The starting design is a nanobody directed at a SET domain-containing protein-lysine N-methyltransferase from Blastopirellula.

Target sequence: MGGAKSIYVTQEATILNDLFQIAETPYGKGLFATRDFTKYHLIAEVLGDVIDDEDYSSSYCIDLGGTFSLEPGEPFRYLNHSCEPNCCLVYDEEDDVEPPARIWVETIRYIEAGDQLTIDYAWPANAAIPCGCGARNCRGWIVDRAEIKLLKPSQLAASKDFTKSTAAPVLPA

Starting design: QLQLVESGGGLVQAGGSMRLSCAASRNVSDYHVGWHRQAPGKQRELVAKIRGSRTYYADSVKGRFTISRDNTKNTVYLQMNSLKVEDTAVYYCAARRILSPTSYWGQGTQVTVSS

The two are predicted to dock like this:
Amino acid sequence: MGGAKSIYVTQEATILNDLFQIAETPYGKGLFATRDFTKYHLIAEVLGDVIDDEDYSSSYCIDLGGTFSLEPGEPFRYLNHSCEPNCCLVYDEEDDVEPPARIWVETIRYIEAGDQLTIDYAWPANAAIPCGCGARNCRGWIVDRAEIKLLKPSQLAASKDFTKSTAAPVLPA
Amino acid sequence: QLQLVESGGGLVQAGGSMRLSCAASRNVSDYHVGWHRQAPGKQRELVAKIRGSRTYYADSVKGRFTISRDNTKNTVYLQMNSLKVEDTAVYYCAARRILSPTSYWGQGTQVTVSS
């Protein structure tokens, strides 16, 4: 069993598994609510591997300040992009708390049971990939809205060859 | 793309002070914004970084350098005091969103500390 910290992590993981279901989408795995959530609800902390390497990079690493990055574990490693998201990532913003920061998922609108939890990745144009989020106002790309016009013709040509099965959730978050 | 333009570099005597500015082309309040430096023949190193109220400083500059920002001007500053010859480097501003595979980089500004 271990110490008190281990016990709390075990209970929290169990509770999170009751709140979410990981399921297949046309674009890979996604994270789905099993019950309703109100707007602006702090759901849970994003846990995973904390890596102290200022040059560390991956498709879904989260910057924790200083030289630290987070490689997310379950369930939030499956938190996919949407151009019309229902969640966001928030830092613990307490003054003078030294890195690494703690990261939470917060709802930004009402979520019904069965909805996929999503955030806006807002990637730079040079890292953009085709988006299959299905939102009414989808940008067509996983890209910062302010950078849509910077997409190169070679990127646009690649989108014509886009298949649904692996592209958008290429980020097995 | 988000554009980052460094300014304020130049020549300064050891023991002196200098303030670098990183002007962003749009709001960067949701970004980690940092200063990196690269001296000739050395690897680029993170010097200081800011997001929200959180700051970070490399041990080599702690107590001498201060990072700050003015969100109304989309600008991040690096105040460098008690400068040493070993602080001589090209200083780069970089910004990265919380979840991003890459950072945006400026063109750099030269800082030369003479003895």

All structures and binding outcomes here are computed, not measured. Residues are numbered sequentially along each chain, not by an antibody scheme.

The binder's CDR3 lays I98, L99 and P101 against a largely aromatic target surface that includes Y60, Y91, Y121 and W123. H32 in CDR1 and K49 in CDR2 converge on target D63, while binder R26 pairs with target D144 and E147. Each round makes substitutions in the reference, the best design so far.

## Round 1: P101F

P101 in CDR3 rests on target W123, and its backbone hydrogen-bonds to target S57. With phenylalanine, predicted affinity falls sharply. No reliable binding pose emerges, perhaps because the loop needs proline's compact, rigid ring.

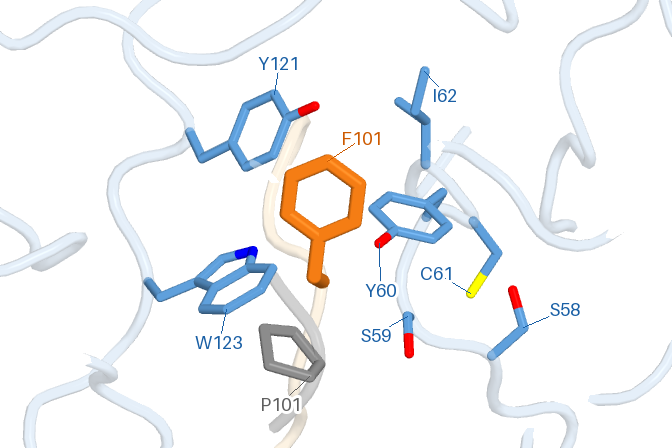
P101F near target Y60, Y121 and W123, with the old side chain gray, the new one orange and target residues blue. Only one of the repeated predictions is pictured each time, with dashes for its possible hydrogen bonds; only those that persist from model to model count as bonds in the text.

## Round 2: Y56F

Y56 in CDR2 lies against target G66, T67 and P99. Removing its hydroxyl lowers predicted affinity. Phenylalanine keeps the first two contacts but loses the proline, which may outweigh a new hydrogen bond from binder T102 to target N126.

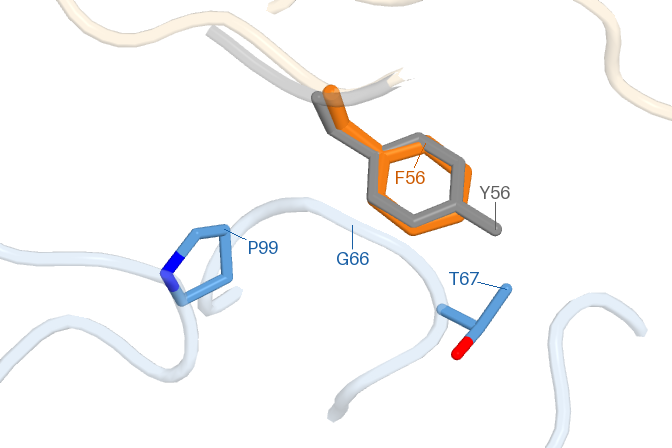
Y56F beside target G66, T67 and P99.

## Round 3: R54S

R54 in CDR2 touches target V97 and A101 and hydrogen-bonds to the backbone of target D92. Predicted affinity rises with serine, and this variant becomes the reference. S54 bonds to the backbone of target V97, while binder S53 loses its bond to target D95. These contacts do not readily explain the gain.

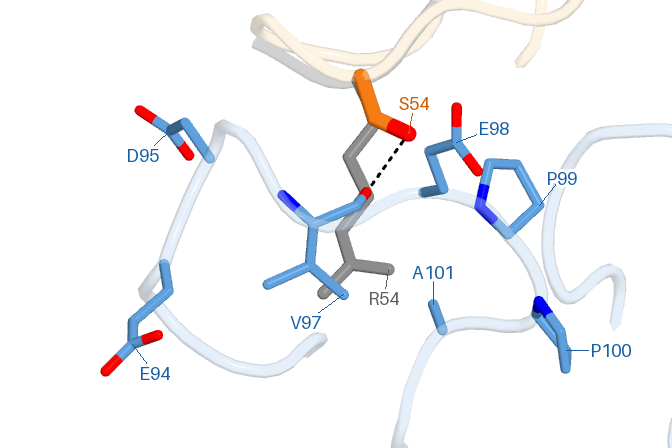
R54S beside target D95, V97 and A101.

## Round 4: I98L

I98 in CDR3 nestles among target I62, L89, Y91 and I103, sharing a backbone hydrogen bond with target D63. Its isomer leucine brings a large fall in predicted affinity. Of those contacts only I103 is lost, so the shifted branch may fill this hydrophobic patch less well in the current reference.

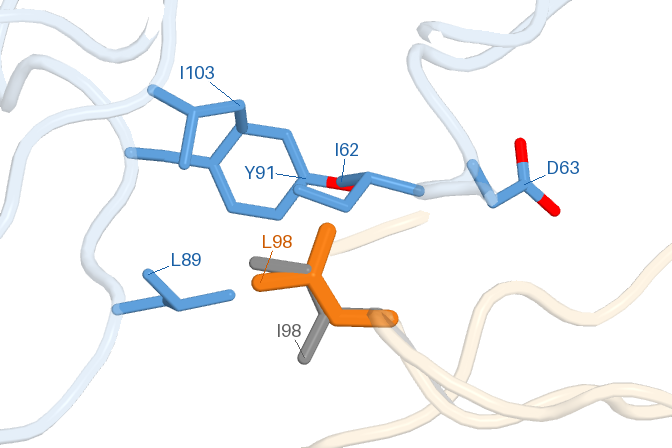
I98L among target I62, L89, Y91 and I103.

## Round 5: H32I

H32 in CDR1 touches target D63 and Y91, hydrogen-bonding to the tyrosine and to the aspartate's backbone. Predicted affinity falls steeply, and the binder cannot be placed with confidence. A likely cause is that isoleucine's side chain forms no hydrogen bonds.

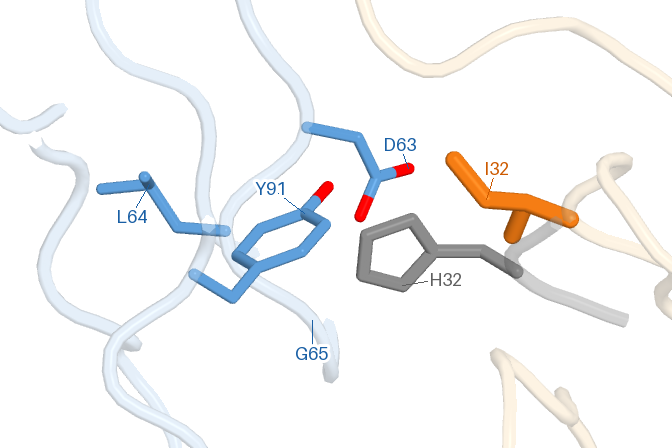
H32I beside target D63 and Y91.

## Round 6: K49Y

K49 in CDR2 forms a salt bridge with target D63 and a hydrogen bond to the backbone of target G66. Tyrosine sends predicted affinity far down, leaving no dependable pose. Its bulky, neutral ring probably cannot replace lysine's charge beside the aspartate.

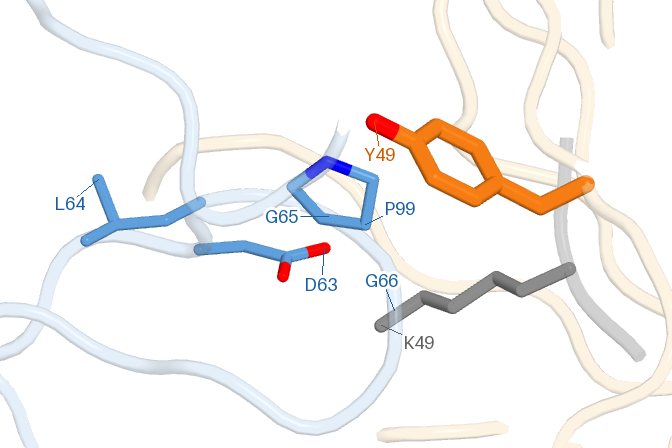
K49Y near target D63 and G66.

## Round 7: L99P

L99 in CDR3 leans on target Y60 and Y121. The fall in predicted affinity is large, and the complex is left uncertain. Proline offers less hydrophobic reach and restricts the backbone, either of which could be responsible.

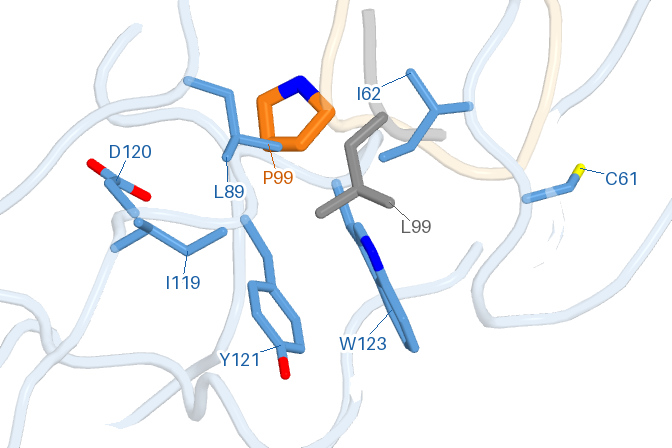
L99P near target I62, Y121 and W123.

## Round 8: Y31F/R51M/I98L

Y31 in CDR1 only grazes target D144, R51 in CDR2 rests on target Y91, and I98 contacts target I62, L89, Y91 and I103. Predicted affinity rises, and all three substitutions enter the reference.

F31 makes no lasting contact, M51 spreads over target L64, G65 and Y91, and L98 again loses target I103. Binder S53 and S54 gain backbone bonds to target E93, and binder H32 shifts its bond from the backbone of target D63 to its side chain. Methionine's broader packing may help, but no substitution can be credited separately. I98L, costly alone, is tolerated in this company.

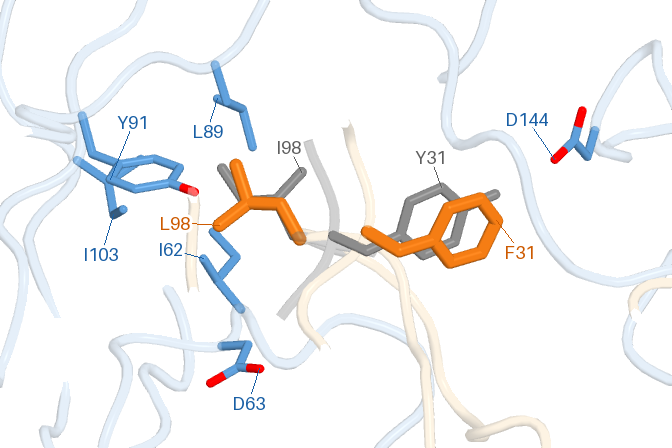
I98L and Y31F with target I62, L89, Y91, I103 and D144.

## Round 9: S53R/Y56D/S100T

In CDR2, S53 shares a backbone bond with target E93 and touches target E94 and D95, while Y56 covers target G66 and T67. S100 in CDR3 brushes target C61, W123 and P124. Predicted affinity falls heavily, with no trustworthy pose. Replacing an aromatic ring with a negative charge near an acidic surface is a plausible cause, though the three effects cannot be separated.

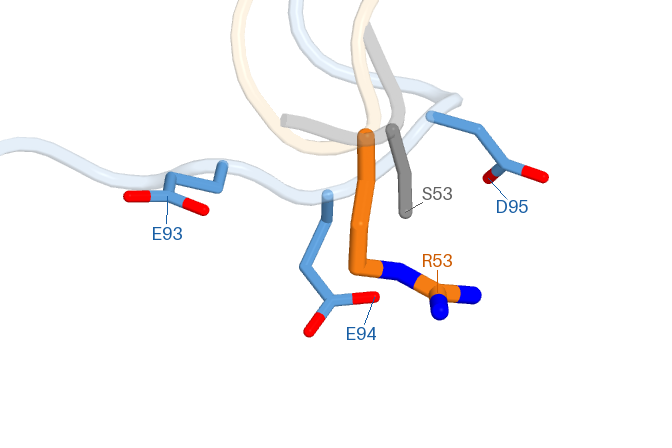
S53R overlaid on the reference pose, beside target E93, E94 and D95.

## Round 10: S54L

S54 hydrogen-bonds to the target backbone at E93 and V97. Leucine leaves predicted affinity about level, so the reference keeps serine. L54 rests against target V97, and this packing, with small shifts elsewhere, may offset the lost bonds.

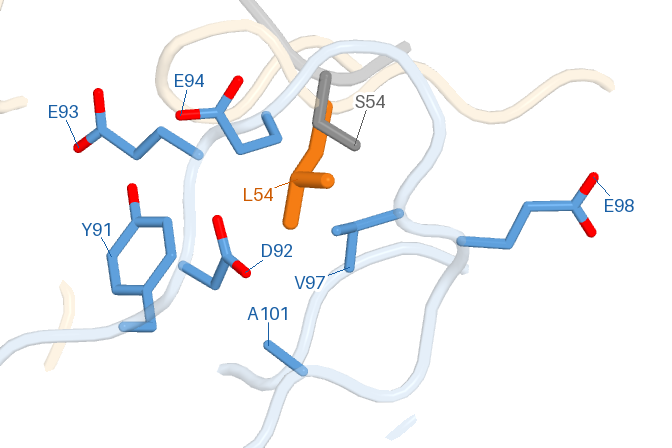
S54L near target E93, V97 and A101.

## Round 11: P101Y

P101 still contacts target W123 and S57. With tyrosine, predicted affinity falls a long way and no convincing complex forms. As with phenylalanine, added bulk or lost rigidity could be the reason.

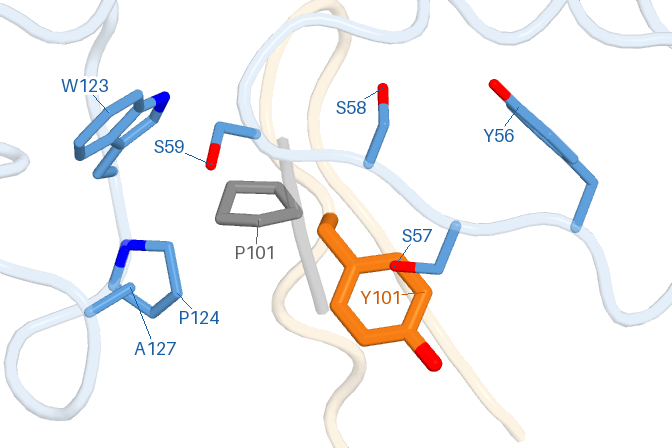
P101Y overlaid on the reference pose, near target S57, W123 and P124.

## Round 12: M51F

M51 lies across target L64, G65 and Y91. Phenylalanine cuts predicted affinity severely. The ring retains only Y91, and binder H32 loses its hydrogen bonds to the side chains of target D63 and Y91, reverting to the D63 backbone. A stiff ring seems to disturb a neighbouring network that flexible methionine accommodates.

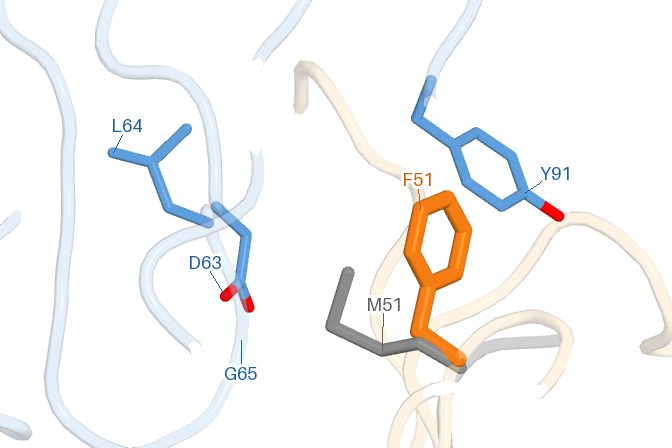
M51F beside target D63, L64, G65 and Y91.

## Round 13: R96F

R96 in CDR3 sits against target D63. Predicted affinity falls far below the reference, and the binder's placement becomes unclear. Although no salt bridge is modelled, arginine's positive charge probably suits this acidic spot better than a nonpolar ring does.

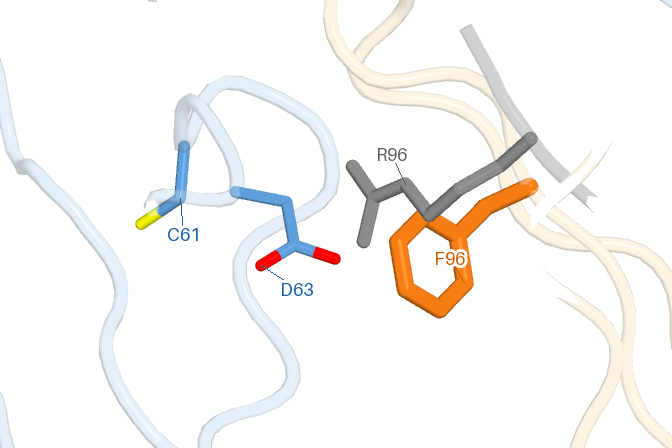
R96F near target C61 and D63.

## Round 14: S54R

S54, bonded to the target backbone at E93 and V97, returns to arginine. Predicted affinity rises, making this the reference. R54 keeps both bonds and, on the target, adds a salt bridge to D95, a bond to the D92 backbone and packing against Y91, E93, D95 and A101.

Round 3 favored the opposite exchange, so context matters. One possibility is that arginine settles into this acidic loop better once nearby binder R51 has become methionine.

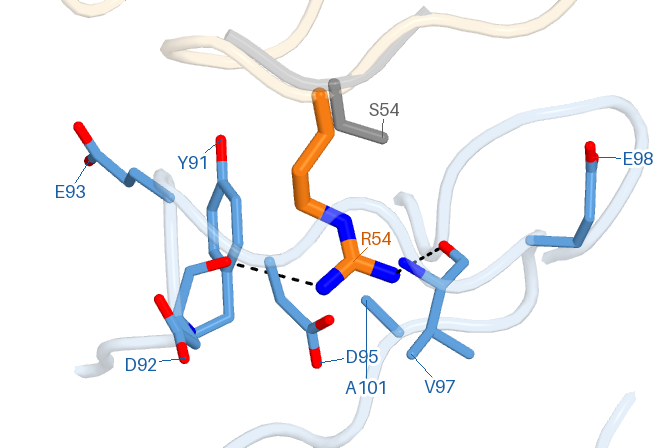
S54R among target Y91, D92, E93, D95 and V97.

## Round 15: P101T

P101, on target W123 and bonded to target S57, now becomes threonine. Predicted affinity falls sharply, without a credible pose. Because a small residue fares as poorly as the aromatics, proline's shape and backbone constraint probably matter more than size alone.

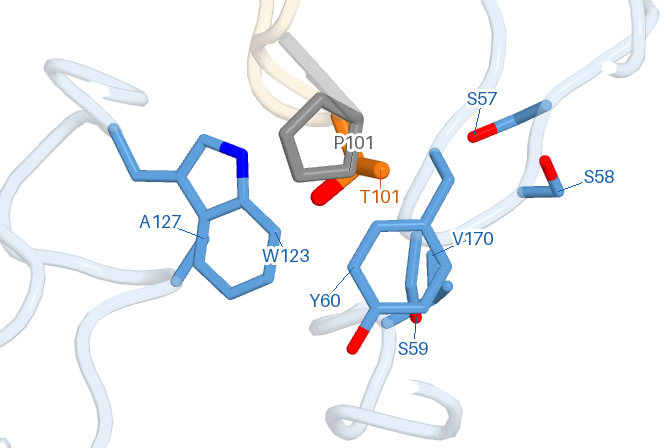
P101T overlaid on the reference pose, near target S57, Y60 and W123.

## What the target favors

The best design overall comes from round 14. It differs from the start by Y31F/R51M/I98L, with much higher predicted affinity and a confidently modelled interface.

Final design: QLQLVESGGGLVQAGGSMRLSCAASRNVSDFHVGWHRQAPGKQRELVAKIMGSRTYYADSVKGRFTISRDNTKNTVYLQMNSLKVEDTAVYYCAARRLLSPTSYWGQGTQVTVSS

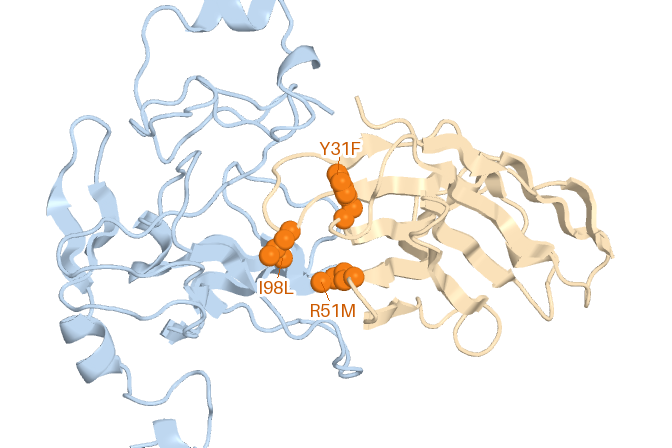
The final complex, with the target pale blue, the binder pale orange and side chains that differ from the start as orange spheres.

The predictions favor polar and positive partners around target D63: a hydrogen-bonding H32, a salt-bridging K49 and an adjacent R96. The target's hydrophobic surface suits aliphatic side chains at binder positions 98 and 99 and proline at 101. In CDR2, the preference is for flexible methionine at 51, tyrosine at 56 and, in that setting, arginine at 54. Binder R26 and R97 add salt bridges to target D144.

They disfavor replacing P101, putting proline at 99, placing aromatic rings at 49, 51 or 96, and stripping the polar groups from 32 or 56. Positions 54 and 98 are best judged together with the rest of the design, since the same residue fares differently as other positions change.